# Shaping a minibinder against a Bactrocera C-type lectin

The target is C-type lectin 37Db isoform X2, from Bactrocera.

Target sequence: MQLANLFLLIFVIQIYNLEADDPEYETSSFNRDGIVFSVGEMNWFAAYGFCTQLGMKLLTLQSSVDNEVFKKIAEHYKLQEKYYWLAANRLEDDVTFRWGLRGPPLSFGNWILGQPDNTEEVERCVRAEENHEWDDEDCFTKHFVICHY

Starting binder sequence: MRRLEPGADLKVAIPRDEDGELYVLLVPADTPEEELPPGAEVIEADLLTPKAKAYLREDAKKGNVRLAPAQ

In silico complex, binder last:
Amino acid sequence: MQLANLFLLIFVIQIYNLEADDPEYETSSFNRDGIVFSVGEMNWFAAYGFCTQLGMKLLTLQSSVDNEVFKKIAEHYKLQEKYYWLAANRLEDDVTFRWGLRGPPLSFGNWILGQPDNTEEVERCVRAEENHEWDDEDCFTKHFVICHY
Amino acid sequence: MRRLEPGADLKVAIPRDEDGELYVLLVPADTPEEELPPGAEVIEADLLTPKAKAYLREDAKKGNVRLAPAQ
């Protein structure tokens, strides 16, 4: 018990379920209990490992339904002033954005107008900005982490 | 754990240090799981392009990531 509390002093993990009469919640990727927000920022690789070690996924928004549900979650918990990592990256081939490692190509995107900018060869990972729109970014930049099931 | 030599193929490990903090460690691609810190998540070499591996080594020079042996 005390050792678990010491780990929590470094990473405050908030796990909660959004109750909803909202049908979109029940059909979304957030229908299983538990979302975790990191207290601190970390690079994309550490964020991936953080979520994986919890048995969860780094934030993955596979559809417009997922995106709209996540926006409601983010507004509820006041995440609009934070940059946070998504699992999307093009690490495998430098061209195709995919969800996590060995995952499917993106079938949905909420990109900032004009993004991703394919002229930059250093931006291989995807972050969401304070308005929840997406931008490609250097995987070593530090951002907040969101894990879900 | 073997030293990551210049030019050697690499993979990414994500261990925890003695304080429980995650860090990024570049190791030889053929490093066996038992030689990694316990519980470290791994991004295998075949998931990384040559460009991505070069960028990882460049960031190690900047101090953002560690090379095996780290410290």
């Amino acid at each position: 018990m005390q050792l678990a509390n010491l780990f929590l002093l470094i990473f405050v993990i908030q796990i909660y379920n959004l109750e909803a009469d909202d049908p979109e919640y029940e059909t979304s990727s957030f229908n299983r209990d538990g979302i975790v927000f990191s207290v601190g920022e970390m690079n994309w690789f550490a964020a991936y490992g953080f979520c994986t070690q919890l048995g969860m996924k780094l934030l993955t928004l596979q559809s417009s339904v997922d995106n709209e549900v996540f926006k409601k979650i983010a507004e509820h918990y006041k995440l609009q002033e934070k940059y946070y990592w998504l699992a999307a990256n093009r690490l495998e081939d430098d061209v195709t954005f995919r969800w996590g490692l060995r995952g499917p190509p993106l079938s949905f995107g909420n990109w900032i107008l004009g993004q991703p900018d394919n002229t930059e060869e250093v931006e291989r990972c995807v972050r969401a900005e304070e308005n929840h729109e997406w931008d490609d970014e250097d995987c070593f930049t530090k951002h907040f982490v969101i894990c879900h099931y | 754990m073997r030293r990551l030599e210049p030019g050697a193929d690499l993979k990414v490990a994500i261990p925890r240090d003695e304080d429980g903090e995650l860090y990024v460690l570049l190791v030889p691609a053929d490093t066996p799981e038992e030689e990694l810190p316990p519980g470290a998540e791994v991004i295998e070499a075949d998931l990384l392009t040559p460009k991505a591996k070069a960028y990882l080594r460049e960031d190690a020079k900047k101090g953002n990531v560690r090379l095996a042996p780290a410290q």

Every structure here, and every gain, loss or tie in binding, is computed rather than measured.

## The binder's helix, strands and loops

Trial 1 pairs R16S with D59I. My read on these binder mutations is a predicted loss in affinity against the parent sequence, meaning the best design so far. In the parent, loop residue R16 hydrogen-bonds to target Q53, while helix residue D59 rests against target F140, near the like charge of target D138. The variant has no reliable bound structure. Serine may be too short to reach Q53, or the branched isoleucine may suit the helix poorly, but the two effects cannot be separated.

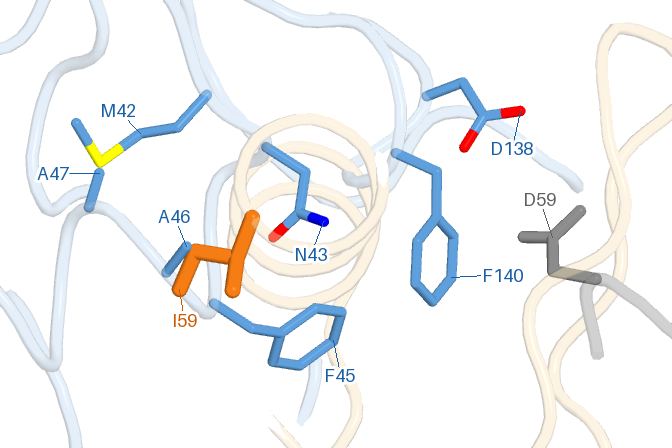
D59I is overlaid on the parent's pose near target F45, D138 and F140, with the old side chain gray, the new one orange and target residues blue. Only one of the repeated predictions is pictured each time, with dashes for its possible hydrogen bonds; the text counts only contacts that most of the models share.

Trial 2 is E21R: predicted binding deteriorates versus the parent sequence. Binder E21 lies in a loop and has no consistent partner on the target, yet reversing its charge leaves the binder's placement uncertain. The contacts do not explain this loss.

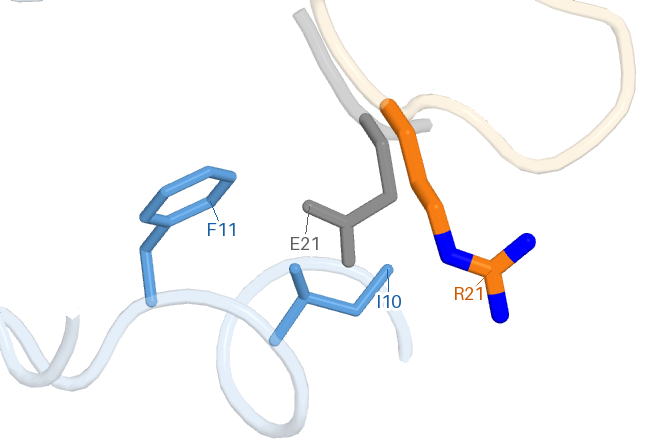
E21R is overlaid on the parent's pose, with target I10 and F11.

Relative to the parent sequence, I43L in trial 3 is expected to bind worse. I43, on the binder's third strand, sits against target F45 and L101, and the leucine variant finds no convincing fit. The two side chains are equal in size, but isoleucine branches nearer the backbone and generally favors strands, so shape may matter as much as hydrophobicity.

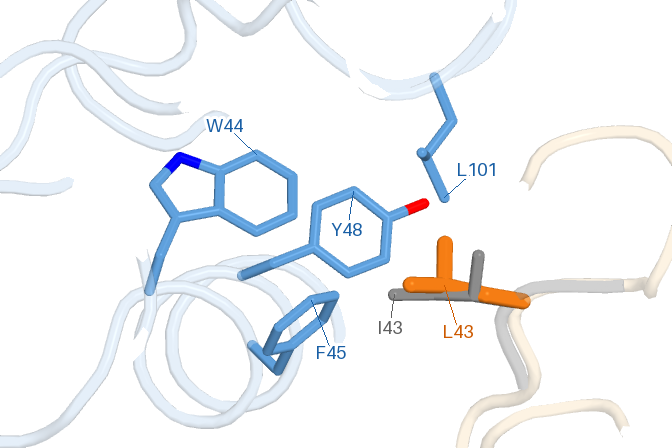
I43L is overlaid on the parent's pose among target W44, F45, Y48 and L101.

If I14V were made, as in trial 4, binding would be expected to suffer. I14, on the binder's first strand, lies over target G49. Glycine has no side chain, so its partner must reach in to make contact. Valine, one carbon smaller, may fall short, although the variant's structure is too uncertain to confirm this.

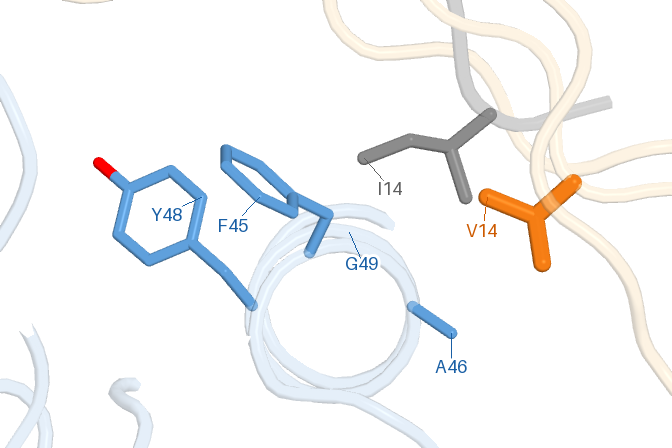
I14V is shown with target F45, A46, Y48 and G49.

Versus the parent sequence, L56E in trial 5 is predicted to bind worse. L56 projects from the binder's helix onto target F45 and F140, whereas the glutamate variant cannot be placed reliably. A likely reason is the cost of taking a charged group out of water and setting it against two nonpolar rings.

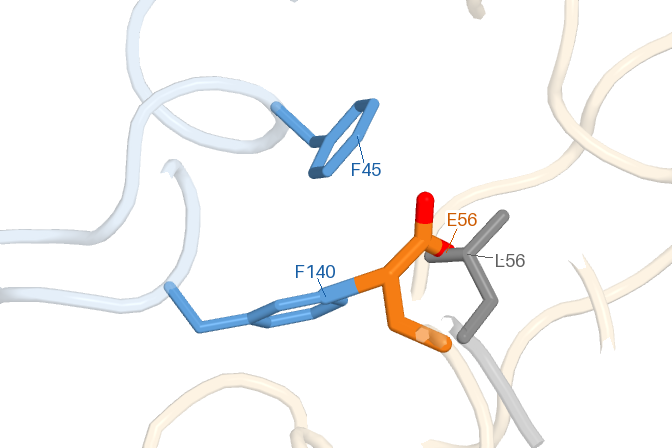
L56E is shown with target F45 and F140.

In silico, T49Q in trial 6 should lower affinity for the target. Binder loop residue T49 makes a backbone-to-backbone hydrogen bond with target L91 and leans on target E92 and D93. With glutamine, no clear binding arrangement emerges. The backbone could in principle make the same bond, so the longer side chain may be what fits poorly between the loops.

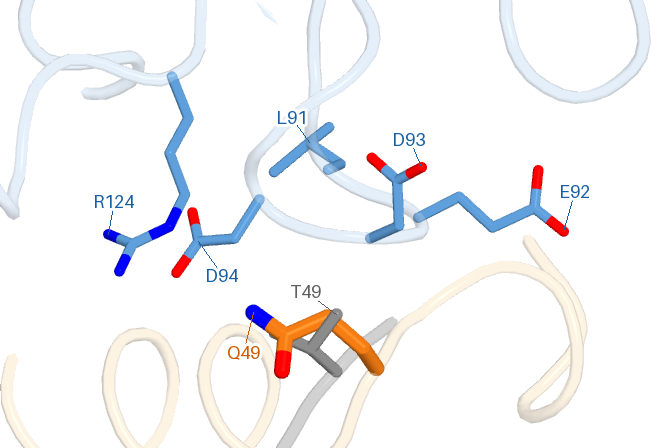
T49Q is shown with target L91, E92, D93, D94 and R124.

My read on E21G, trial 7, is a predicted loss in affinity. Binder E21 has no lasting target contact to lose, yet the variant's position is again poorly defined. Glycine and arginine both remove a negative charge, so an indirect effect on the loop or its electrostatics is conceivable.

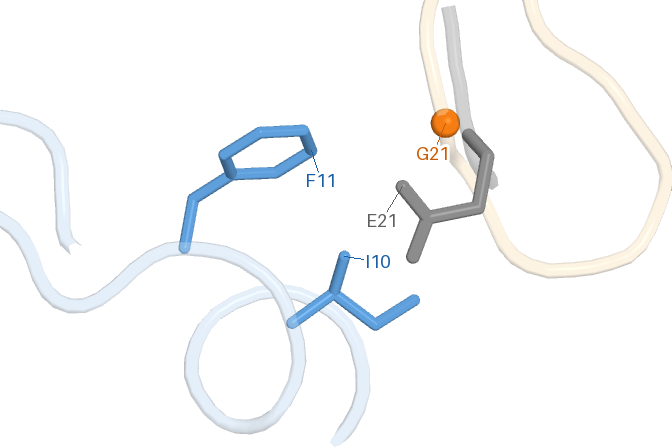
E21G is overlaid on the parent's pose, with target I10 and F11.

## Around target L91, R102 and F140

Trial 8 is L47Y: computed binding holds roughly steady, and the parent sequence stays. Binder loop residue L47 lies against target R102, whereas tyrosine only grazes target L101 and R102. The larger ring adds no firm contact, and loosening the old one appears to cost little.

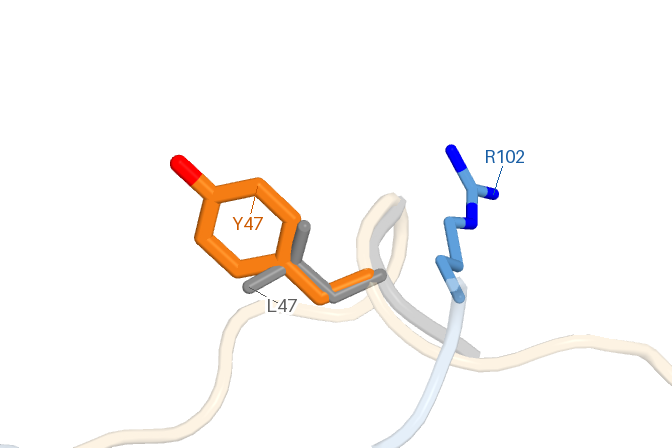
L47Y is shown near target R102, with the parent overlaid on the variant's pose.

Relative to the parent sequence, D59Q in trial 9 is predicted to bind far better. Glutamine keeps the helix's contact with target F140 and removes the negative charge beside target D138. Elsewhere, binder L47 replaces T49 against target E92, and binder Y55 loses its packing with target R124.

Relief of charge repulsion is the likeliest explanation. D59I also removes the charge, but it comes with R16S and has a different shape and polarity, so we cannot assume that any neutral residue would serve. D59Q is carried forward into the parent sequence.

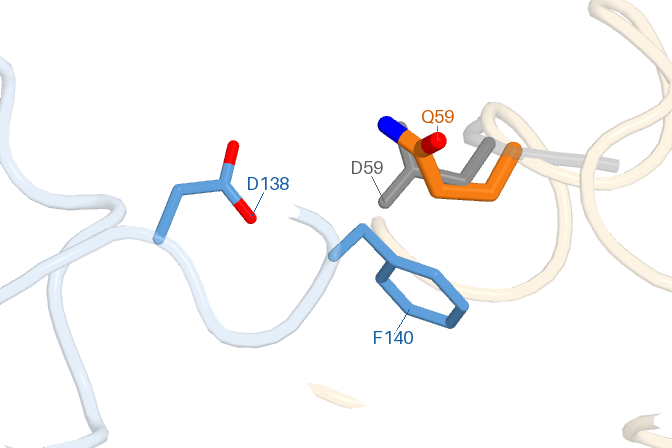
D59Q is shown with target D138 and F140.

If L48M were made, as in trial 10, predicted binding would be severely compromised. Binder loop residue L48 nestles against target L91, and with methionine there is no trustworthy bound arrangement. Both residues are hydrophobic, so the loop may depend on leucine's compact, branched shape, which a longer and more flexible chain cannot supply.

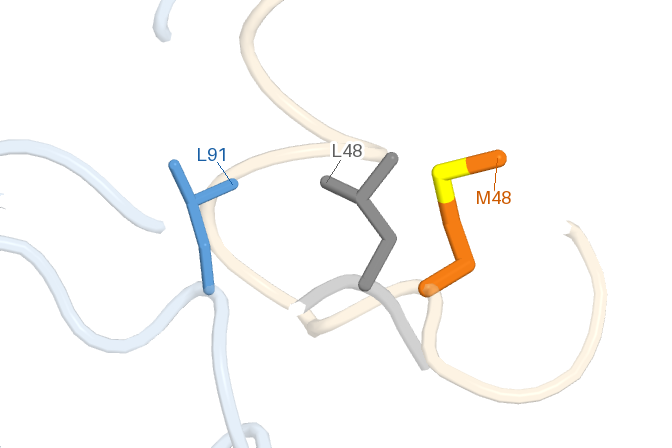
L48M is overlaid on the parent's pose beside target L91.

Versus the parent sequence, E21R with Y55A in trial 11 is modelled to bind about equally well. Binder position 21 trades a faint contact with target L9 for one with target N5. On the binder's helix, Y55 contacts target V122, D138 and F140 and hydrogen-bonds to D138, while alanine merely brushes target R124 and F140.

The contacts do not explain why losing so much costs so little. E21R alone is unfavorable in trial 2, but both the parent and the accompanying mutation differ here, so neither change can be called harmless by itself. Neither is kept.

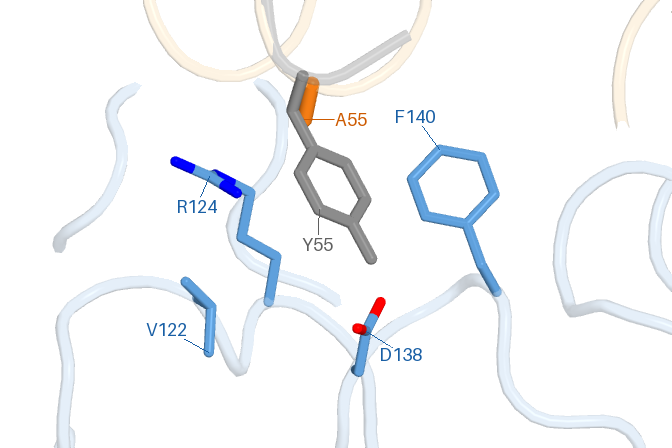
Y55A is shown with target V122, R124, D138 and F140.

## The target's F45 helix and E92 loop

In silico, E41I with T49S in trial 12 should raise affinity for the target. On the binder's third strand, E41 touches target Y48 and T52, whereas isoleucine settles onto target G49 and F50. In the binder's loop, T49 has a backbone hydrogen bond to target L91, contacts target D93 and D94, and hydrogen-bonds to D94. Serine instead rests against target E92 and hydrogen-bonds to its backbone.

The whole binder shifts. Its I14 moves from target G49 to A46, and its L22 from target F50 to M42. The backbone of binder D46 gains a hydrogen bond to target R102, while binder R16 loses its bond to target Q53. Isoleucine plausibly suits the nonpolar helix surface, and a small serine may let the loops fit together differently, but neither can take the credit alone. Both join the parent sequence.

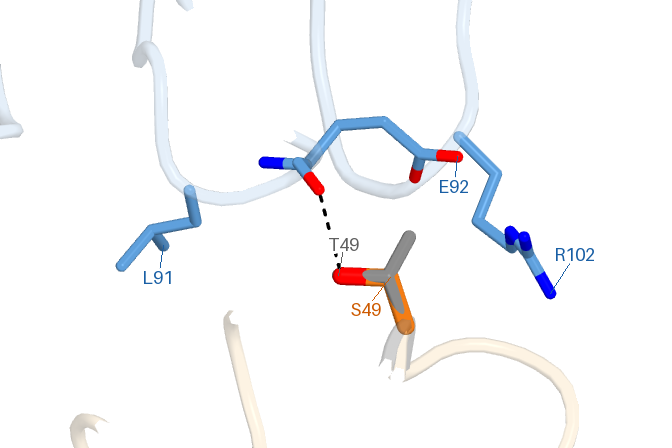
T49S is shown with target L91, E92 and R102, with the parent overlaid on the variant's pose.

My read on T31A with L47A, trial 13, is no real difference in predicted affinity. Binder loop position 31 has no steady target partner in either form. Binder L47 now lies against target L101, and alanine only skims target L101 and R102. Other contacts rearrange, including a restored hydrogen bond from binder R16 to target Q53. Together with L47Y, this suggests that position 47 is tolerant. The parent sequence is unchanged.

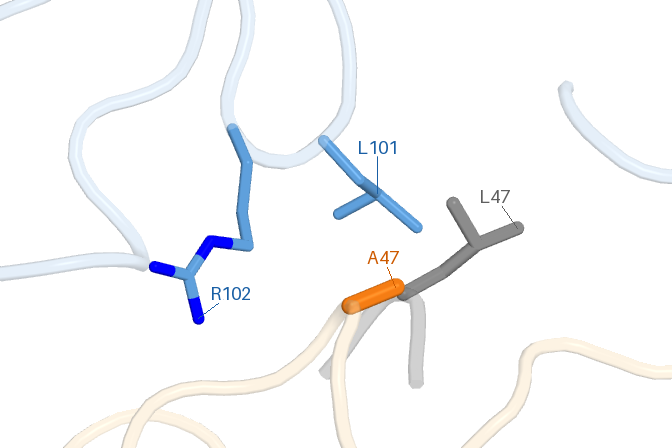
L47A is shown with target L101 and R102.

Trial 14 is I14T: predicted binding holds about level with the parent sequence. Threonine keeps isoleucine's contacts with target F45 and A46, while F45 gains binder V24 as a partner and loses binder Y55. The similarly sized valine is unfavorable in trial 4, but there this position faces target G49, so the shifted binder may be more accepting of a short side chain. I14 stays.

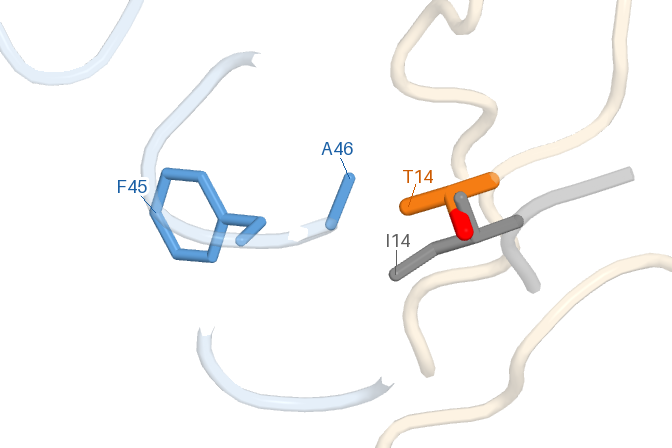
I14T is shown with target F45 and A46.

Relative to the parent sequence, D19E with A52Q in trial 15 is expected to bind about the same. Neither acid at binder loop position 19 engages the target consistently. On the binder's helix, A52 touches target L91, whereas glutamine reaches target E92 and L101 and hydrogen-bonds to the L101 backbone. Meanwhile, binder I43 and L47 lose contact with L101, and binder S49 loses its bond to E92. The new contacts may simply offset those lost. Neither mutation is kept.

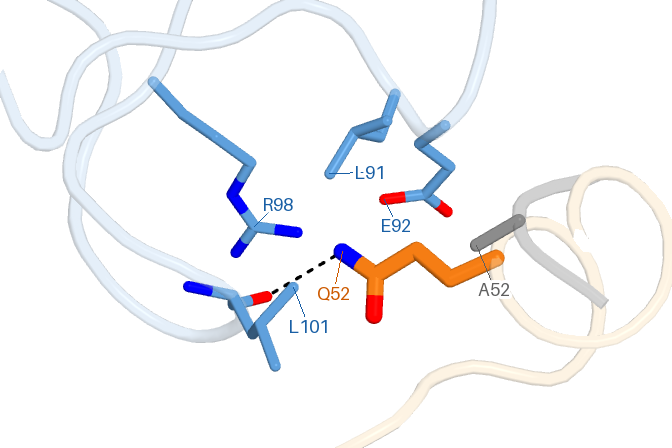
A52Q is shown with target L91, E92, R98 and L101.

## The rim of the interface

If E18F and G20S were made, as in trial 16, binding would be expected to weaken. Binder loop residue E18 has no regular target contact, but phenylalanine lands on target F50 and Q53. Binder G20 lightly touches target N5, a contact that serine does not maintain. The binder shifts, its I14 returns to target G49, and its V24 and I41 lose target F140 and F50 respectively. The new ring may compete with I41, or the loop may need glycine's flexibility. The pair is dropped.

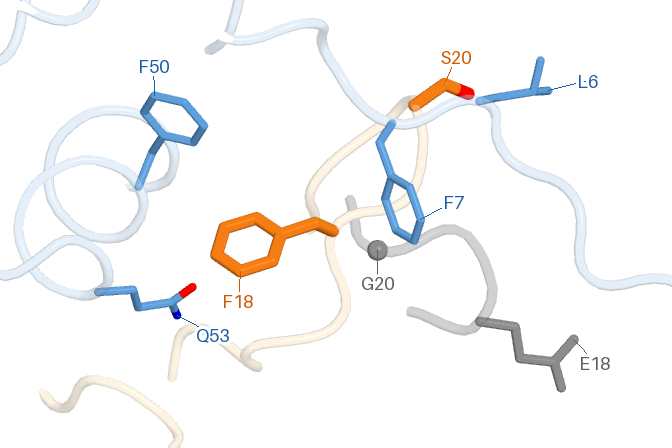
E18F and G20S are shown with target L6, F7, F50 and Q53, with the parent overlaid on the variant's pose.

Versus the parent sequence, K62F in trial 17 is predicted to bind about equally well. K62, on the binder's helix, only just reaches target V122, and phenylalanine finds no steady partner. A hydrophobic ring presumably offers little without a surface to cover, and the mutation is not retained.

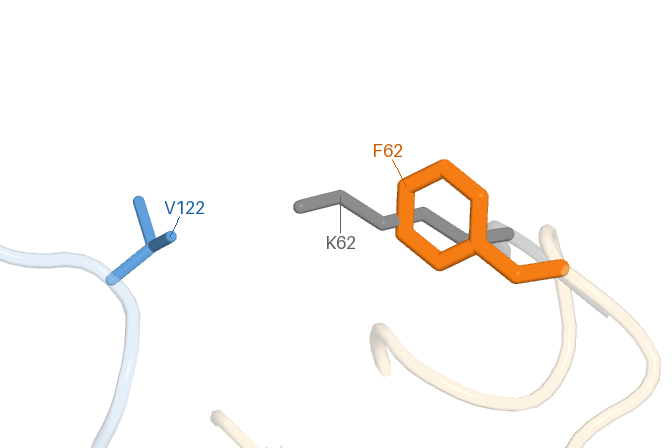
K62F is shown with target V122.

## The interface as a whole

The best design overall carries E41I, T49S and D59Q. It is predicted to bind far better than the starting binder, and its interface is modelled with confidence.

Final binder sequence: MRRLEPGADLKVAIPRDEDGELYVLLVPADTPEEELPPGAIVIEADLLSPKAKAYLREQAKKGNVRLAPAQ

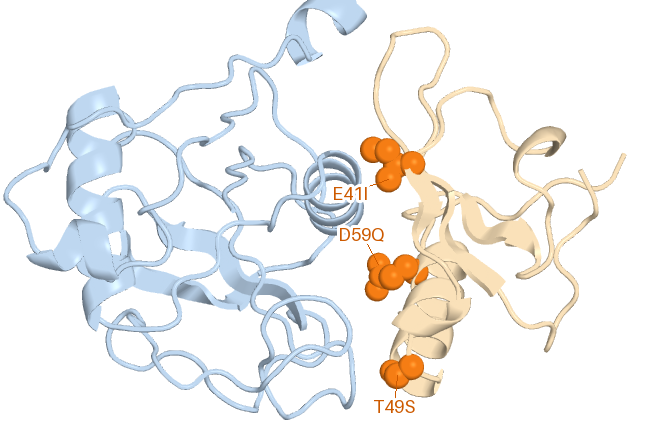
The final complex shows the target in pale blue and the binder in pale orange, with the E41I, T49S and D59Q side chains as orange spheres.

The predictions favor well-fitted nonpolar side chains over the target helix that carries F45, A46, G49 and F50. Binder I14, L22, I41, I43 and L56 cover this surface, while binder I43 and L48 meet target L101. Isoleucine at 43 and leucine at 48 and 56 are the choices to preserve, since a charge at 56 and even conservative replacements at 43 and 48 lower computed affinity.

Around target F140, which binder V24, Y55, Q59, N64 and V65 surround, the clearest preference is for neutral glutamine over aspartate at binder position 59, probably because target D138 is close. Beside target E92, the predictions favor a small hydroxyl residue over glutamine at binder position 49, with serine doing best in combination with I41. Binder E21 also seems worth keeping, as it forms a salt bridge with target K142 in the final model. Binder positions 47 and 62 look more permissive, and position 14 accepts threonine in the final arrangement.

Against this target, the predictions favor keeping acids away from its phenylalanine patch and D138, preserving the shape of the binder's branched hydrophobic residues, and avoiding added bulk that gains new contacts at the expense of existing ones.